# Minibinder design against a YbjN domain-containing protein from Alphaproteobacteria

Target sequence: MGMLLSEHEQSGVDPIDVIEQIVAANEWPFDRAGDGELSVAVNGSWCDYHFGFSWREPERALQLTLAFDMRVPPARRAEIYHLMGLINEQLWLGHFDLWSDDGTLLYRHASLMGDDVSVSVCEELIDIAISTCERFYPAFQFVLWGGKSAQEALAASMIETMGEA

Starting binder: MTPSELADRVQAIIDAIPDEEFERLAEAVLGSGEIRAKISRLAREAPDDLESRAINLAYFLIKLRYLRSR

Structure prediction before any mutation:
Amino acid sequence: MGMLLSEHEQSGVDPIDVIEQIVAANEWPFDRAGDGELSVAVNGSWCDYHFGFSWREPERALQLTLAFDMRVPPARRAEIYHLMGLINEQLWLGHFDLWSDDGTLLYRHASLMGDDVSVSVCEELIDIAISTCERFYPAFQFVLWGGKSAQEALAASMIETMGEA
Amino acid sequence: MTPSELADRVQAIIDAIPDEEFERLAEAVLGSGEIRAKISRLAREAPDDLESRAINLAYFLIKLRYLRSR
Repeated sequence: MGMLLSEHEQSGVDPIDVIEQIVAANEWPFDRAGDGELSVAVNGSWCDYHFGFSWREPERALQLTLAFDMRVPPARRAEIYHLMGLINEQLWLGHFDLWSDDGTLLYRHASLMGDDVSVSVCEELIDIAISTCERFYPAFQFVLWGGKSAQEALAASMIETMGEA
Repeated sequence: MTPSELADRVQAIIDAIPDEEFERLAEAVLGSGEIRAKISRLAREAPDDLESRAINLAYFLIKLRYLRSR
């Protein structure tokens, strides 16, 4: 049985247009800073998160970041890196990163897109980023402010709590 | 006092608040952007690292207890 979808595909659909539609439907504030860039503010359970979406046309790659309200001072970065290693081992998509210039902690993922841009894929990327940040935010706080080791912070966060996505 | 010892004391204070009183406190603190901004300013202007940690940690632990109670 062949495909039943239309053959007019050529789609040069910009994924940023698709993401903007999703964001508008969720009523999240956003700012479109030129072609291929979109910033979105999301009011999460722990803090306001900030998405950055960037579309790289030659590679047809969508890059997303989701930044927290945390800046990690140099003295605490060793244990934050340890925690990120333990958390990233558990993630099936994306990873946490730390920008060394200013200590910004963020989730990051990049996807290569084909000629078709799927709304449902974009929705899942957004949902996975938010739920991953929601799930692990407490562990980062326990290391950053609570003085816990990475393993103590994961245990204290009870990463399998009711907010699991 | 170490940061971990401070964290344990802050946790104990927050855990000791009776549930009904805690609910009212959490709704007032977490439901106000003005209070959030004031807390952020207090943490930024704190005289030392331990006080800054305590302020940030207290806000986080109130939110943690509140969300876990839902």

All structures here were modelled and all binding effects predicted from those models; nothing was measured.

## 1. F60Q+L67K

The F60Q+L67K variant lost much predicted binding strength against the starting design and could not be placed reliably. On binder helix 4, F60 had nestled among target W46, Y137, P138, Q141 and F142, while L67 lay against target S45 and W46. Polar replacements probably suited this largely aromatic surface poorly, though their effects could not be separated.

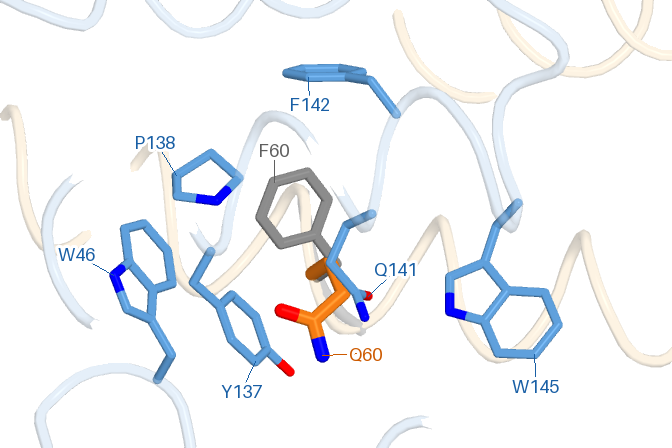
F60Q laid onto the earlier pose near target W46, Y137 and F142, with the old side chain gray, the new one orange and target residues blue. The close-ups each come from a single predicted structure, whose polar contacts are dashed; some don't hold up in repeat predictions, and the text doesn't count them.

## 2. F60N+S69F

In our computational screen, F60N+S69F was predicted to weaken binding sharply, leaving no trustworthy pose. Binder S69 had made no steady target contact, so the likelier cause was trading the F60 ring for a short amide.

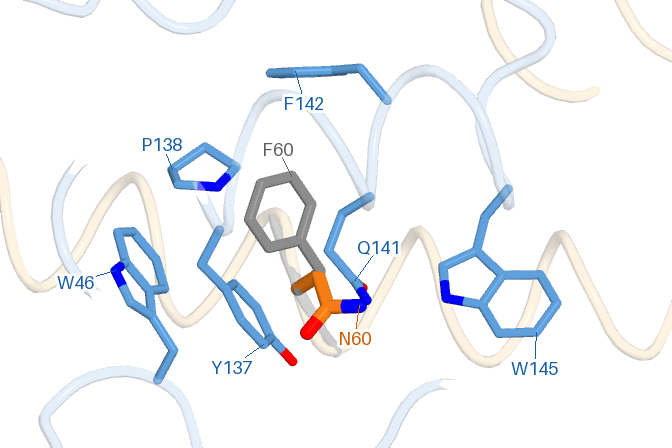
F60N laid onto the earlier pose near target W46, P138 and F142.

## 3. A7S+K38Y

Predicted binding rose with A7S+K38Y, which became the current lead. On binder helix 1, S7 sat against target G146 as alanine had, and nearby S4 gained a hydrogen bond to target K148. Position 38 on helix 3 made no steady contact before or after, and binder F60 lost touch with target Y137. The new bond may have helped, but neither mutation was tested alone.

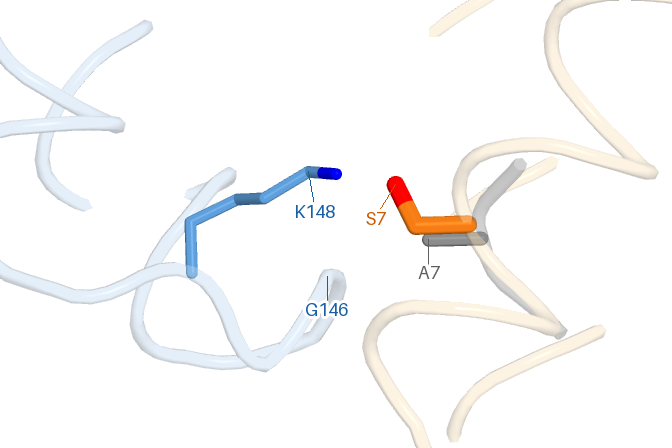
A7S beside target G146 and K148.

## 4. D49E+F60E

D49E+F60E greatly weakened the predicted interaction relative to the current lead, and the pose became uncertain. Binder loop residue D49 had formed a salt bridge with target R76. Glutamate kept that charge at 49, but at 60 it put an acid where a ring had met hydrophobic side chains, probably the costlier change.

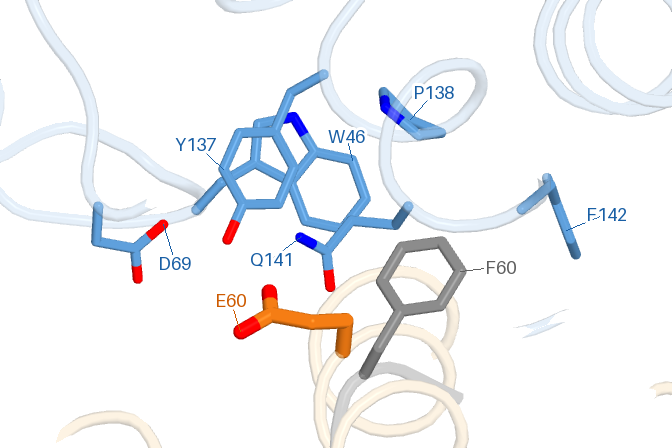
F60E laid onto the earlier pose near target W46, P138 and F142.

## 5. K63A+L64R

The modelled interaction of K63A+L64R fell far below that of the current lead. Binder K63 had rested against target W46 and hydrogen-bonded to its backbone, whereas alanine only grazed it. R64 kept leucine's contacts with target W46 and F142 and added a salt bridge to target E160. Losing the lysine's grip may have outweighed that gain.

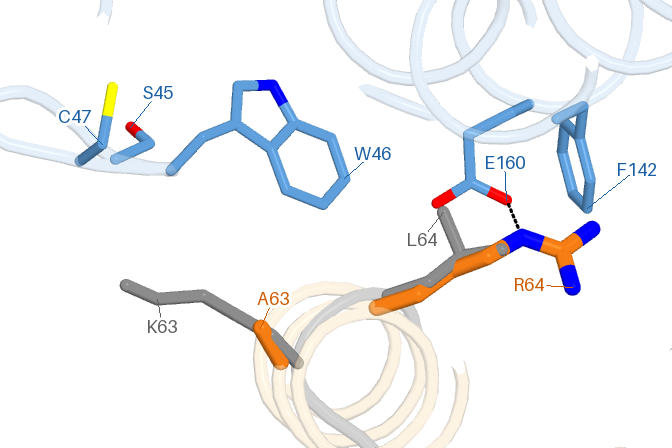
K63A+L64R near target W46, F142 and E160.

## 6. N56K

The screen predicted much weaker binding for N56K, with no dependable pose. N56 on binder helix 4 had lain against target W145. A long, charged lysine may not have fitted where the compact amide met the tryptophan.

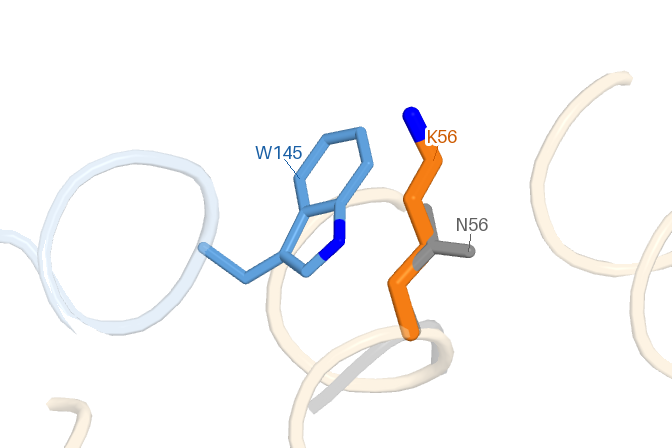
N56K laid onto the earlier pose beside target W145.

## 7. P3A

Predicted binding dropped with P3A. At the start of binder helix 1, both proline and alanine only brushed target G146 and G147. Elsewhere, binder D49 lost its salt bridge to target R76 and binder R53 its hydrogen bond to the target W145 backbone, although binder R68 gained a bridge to target E160. The effect seemed indirect, perhaps reflecting the loss of proline's rigidity.

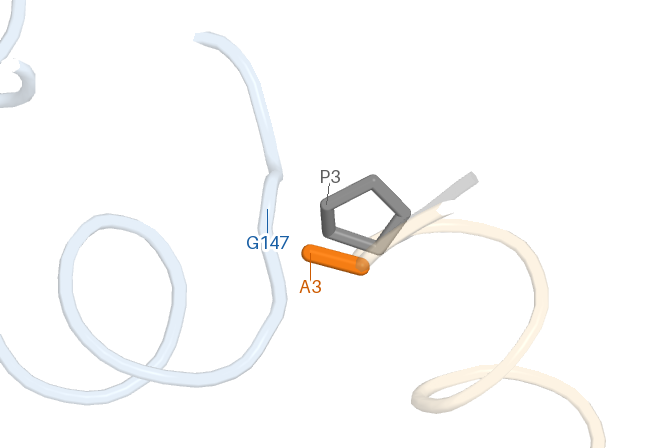
P3A beside target G147.

## 8. L61F+L64Q

L61F+L64Q strengthened the predicted interaction and became the current lead, retaining A7S+K38Y. Binder F61 met target F142 as leucine had, now ring against ring. Q64 kept the contact with target W46 but exchanged F142 for E160, and binder R68 formed a salt bridge to E160. An aromatic partner for F142 and a polar neighbour for E160 were both plausible benefits, but neither was isolated.

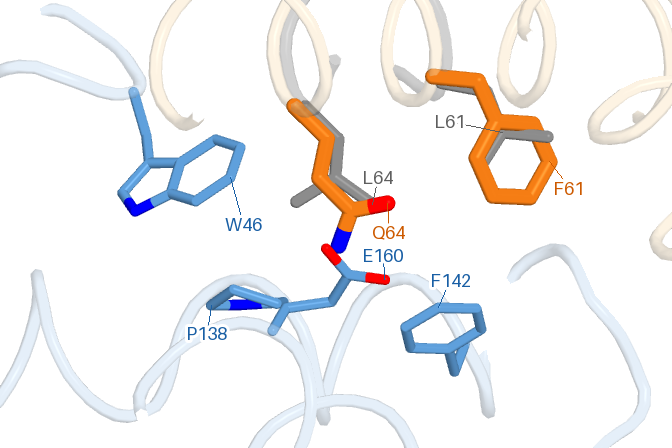
L61F+L64Q near target W46, F142 and E160.

## 9. P3E

The P3E variant lost a great deal of predicted strength against the current lead and had no reliable placement. Binder P3 had only skimmed target W145, G146 and G147, so lost contacts explained little. As with alanine, the start of the helix may have missed proline's constraint.

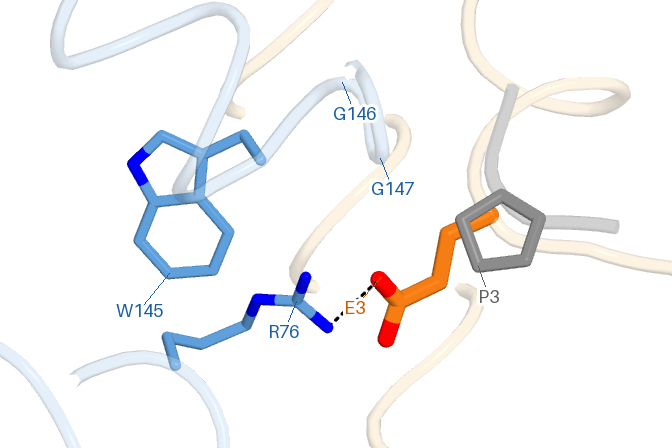
P3E near target W145, G146 and G147.

## 10. F60Y

F60Y was predicted to weaken binding severely, and its pose was doubtful. Binder F60 had sat among target W46, P138, Q141 and F142. Tyrosine added only a hydroxyl, suggesting that this pocket was too snug or too nonpolar for it.

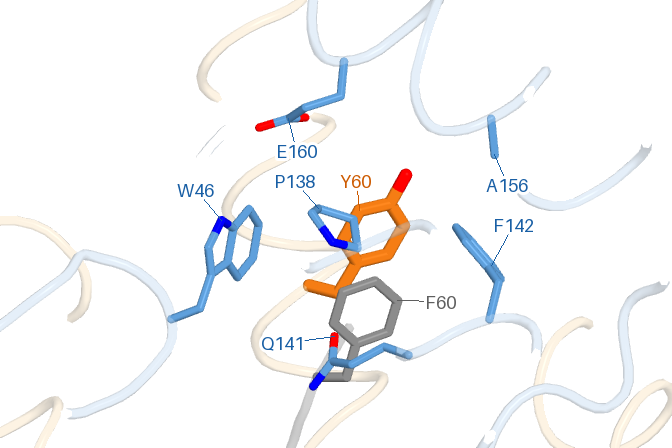
F60Y near target W46, P138, Q141 and F142.

## 11. P3G

With P3G, computed binding fell steeply. Glycine still grazed target G146 and G147, but no longer W145. Binder S4 lost its hydrogen bond to target K148, and binder R53 lost one to the target L144 backbone. A more flexible helix start may have loosened this edge of the interface.

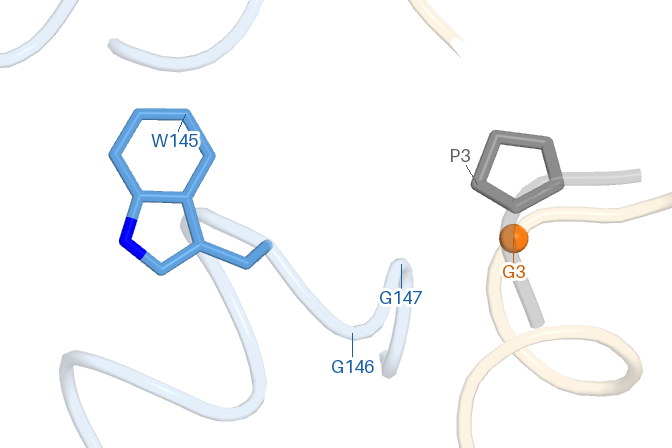
P3G beside target W145, G146 and G147.

## 12. R53K

R53K substantially weakened the predicted interaction and left the binding mode unresolved. R53 on binder helix 4 had lain against target W145 and hydrogen-bonded to the backbones of target L144 and W145, despite the like charge of target R76 nearby. Lysine kept the charge but lacked the flat guanidinium group that probably made this arrangement possible.

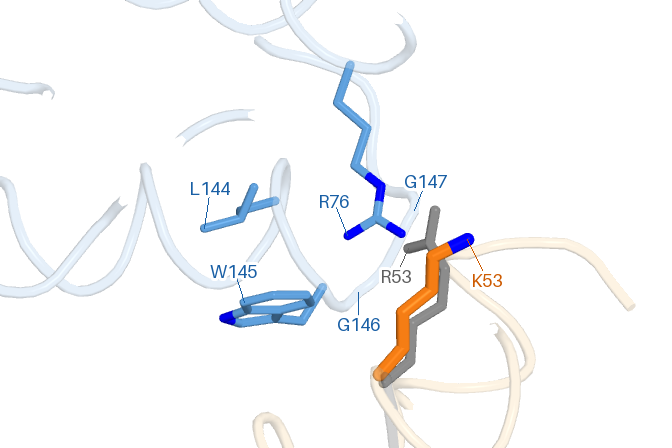
R53K laid onto the earlier pose near target R76, L144 and W145.

## 13. N56D+F61V

The N56D+F61V variant was far weaker than the current lead in the predictions, with no credible pose. Binder N56 had contacted target W145, and binder F61 target F142. Aspartate put a charge beside the tryptophan, while valine offered less reach toward F142; either could have been responsible.

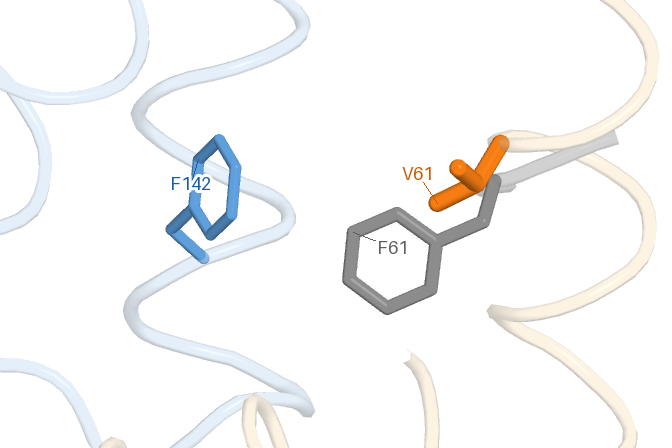
F61V laid onto the earlier pose beside target F142.

## 14. A46V

The screen predicted stronger binding for A46V, and it joined the earlier retained mutations in the current lead. Alanine in this binder loop had made no steady contact, whereas valine reached target R71, P73 and W145, probably filling spare space with nonpolar bulk. Binder N56 also gained a hydrogen bond to target Q141, and binder F60 regained target Y137. The gain came despite losing the bridge from binder D49 to target R76.

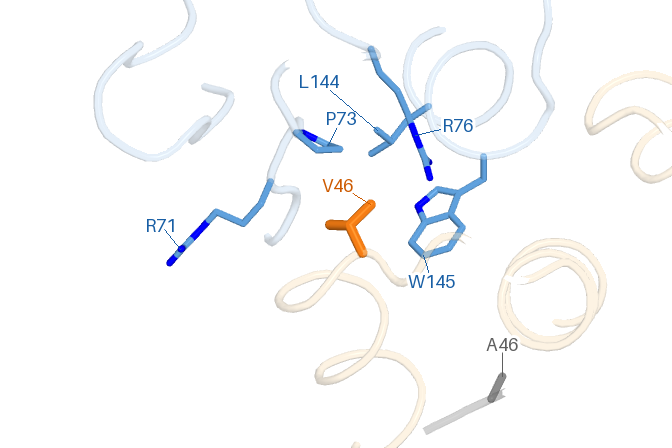
A46V near target R71, P73 and W145, with the old binder laid onto the new pose.

## 15. Q11H+L67E

Given Q11H+L67E, modelled binding declined. Binder Q11 had lightly touched target F142, while histidine made no steady contact. Binder E67 kept leucine's contact with target S45 but lost W46, and binder K63 lost its hydrogen bond to the S45 backbone. Removing nonpolar cover from W46 was a plausible cause, though Q11H may have contributed.

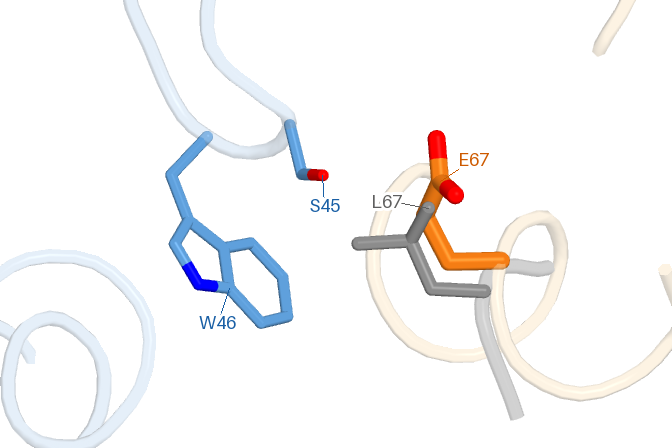
L67E beside target S45 and W46.

## 16. P3N+D15N

P3N+D15N greatly weakened the predicted interaction. Binder N3 brushed target W145, G146 and G147 as proline had, and binder position 15 had no steady contact either way. However, binder S4 lost its backbone hydrogen bond with target G146, and binder V46 lost target R71 and P73. This fitted a shape-holding role for P3, although D15N was not tested separately.

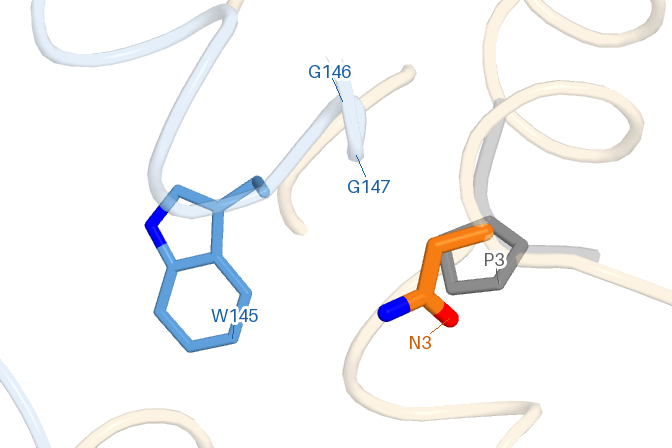
P3N beside target W145, G146 and G147.

## Final design and target preferences

The best design was candidate 14, carrying A7S+K38Y+A46V+L61F+L64Q. It had a confidently modelled interface and was predicted to bind far better than the start.

Final sequence: MTPSELSDRVQAIIDAIPDEEFERLAEAVLGSGEIRAYISRLAREVPDDLESRAINLAYFFIKQRYLRSR

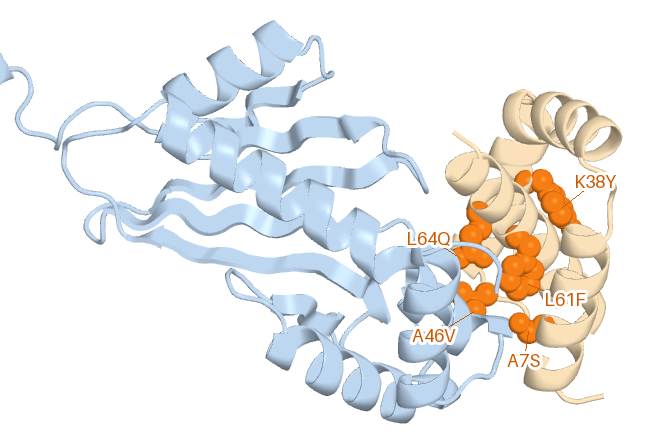
The final complex, with the target pale blue, the binder pale orange and side chains that differ from the start as orange spheres.

The predictions favored an interface carried by binder helix 4. At its centre was phenylalanine at 60, in the pocket formed by target W46, Y137, P138, Q141 and F142. Target W145 was best served by binder arginine at 53, asparagine at 56 and a small branched hydrophobe, valine, at loop position 46, with L57 an untested neighbour. Target W46 was covered by binder lysine at 63 and leucine at 67. Phenylalanine at 61, facing target F142, and glutamine at 64 were favored as a pair.

At the edges, the predictions favored proline at binder position 3. The best model also had a small serine at 7 against target G146, binder S4 and D8 engaging target K148, and salt bridges from binder D48 to target R76 and from binder R68 to target E160 and E164.

The clearest things to avoid were replacing P3, putting polar groups at 60 (even tyrosine's hydroxyl), and swapping in lysine at 53 or 56. Candidates with an acid at 56, a charge at 67 or alanine at 63 also fared worse in the predictions, though each carried a second mutation.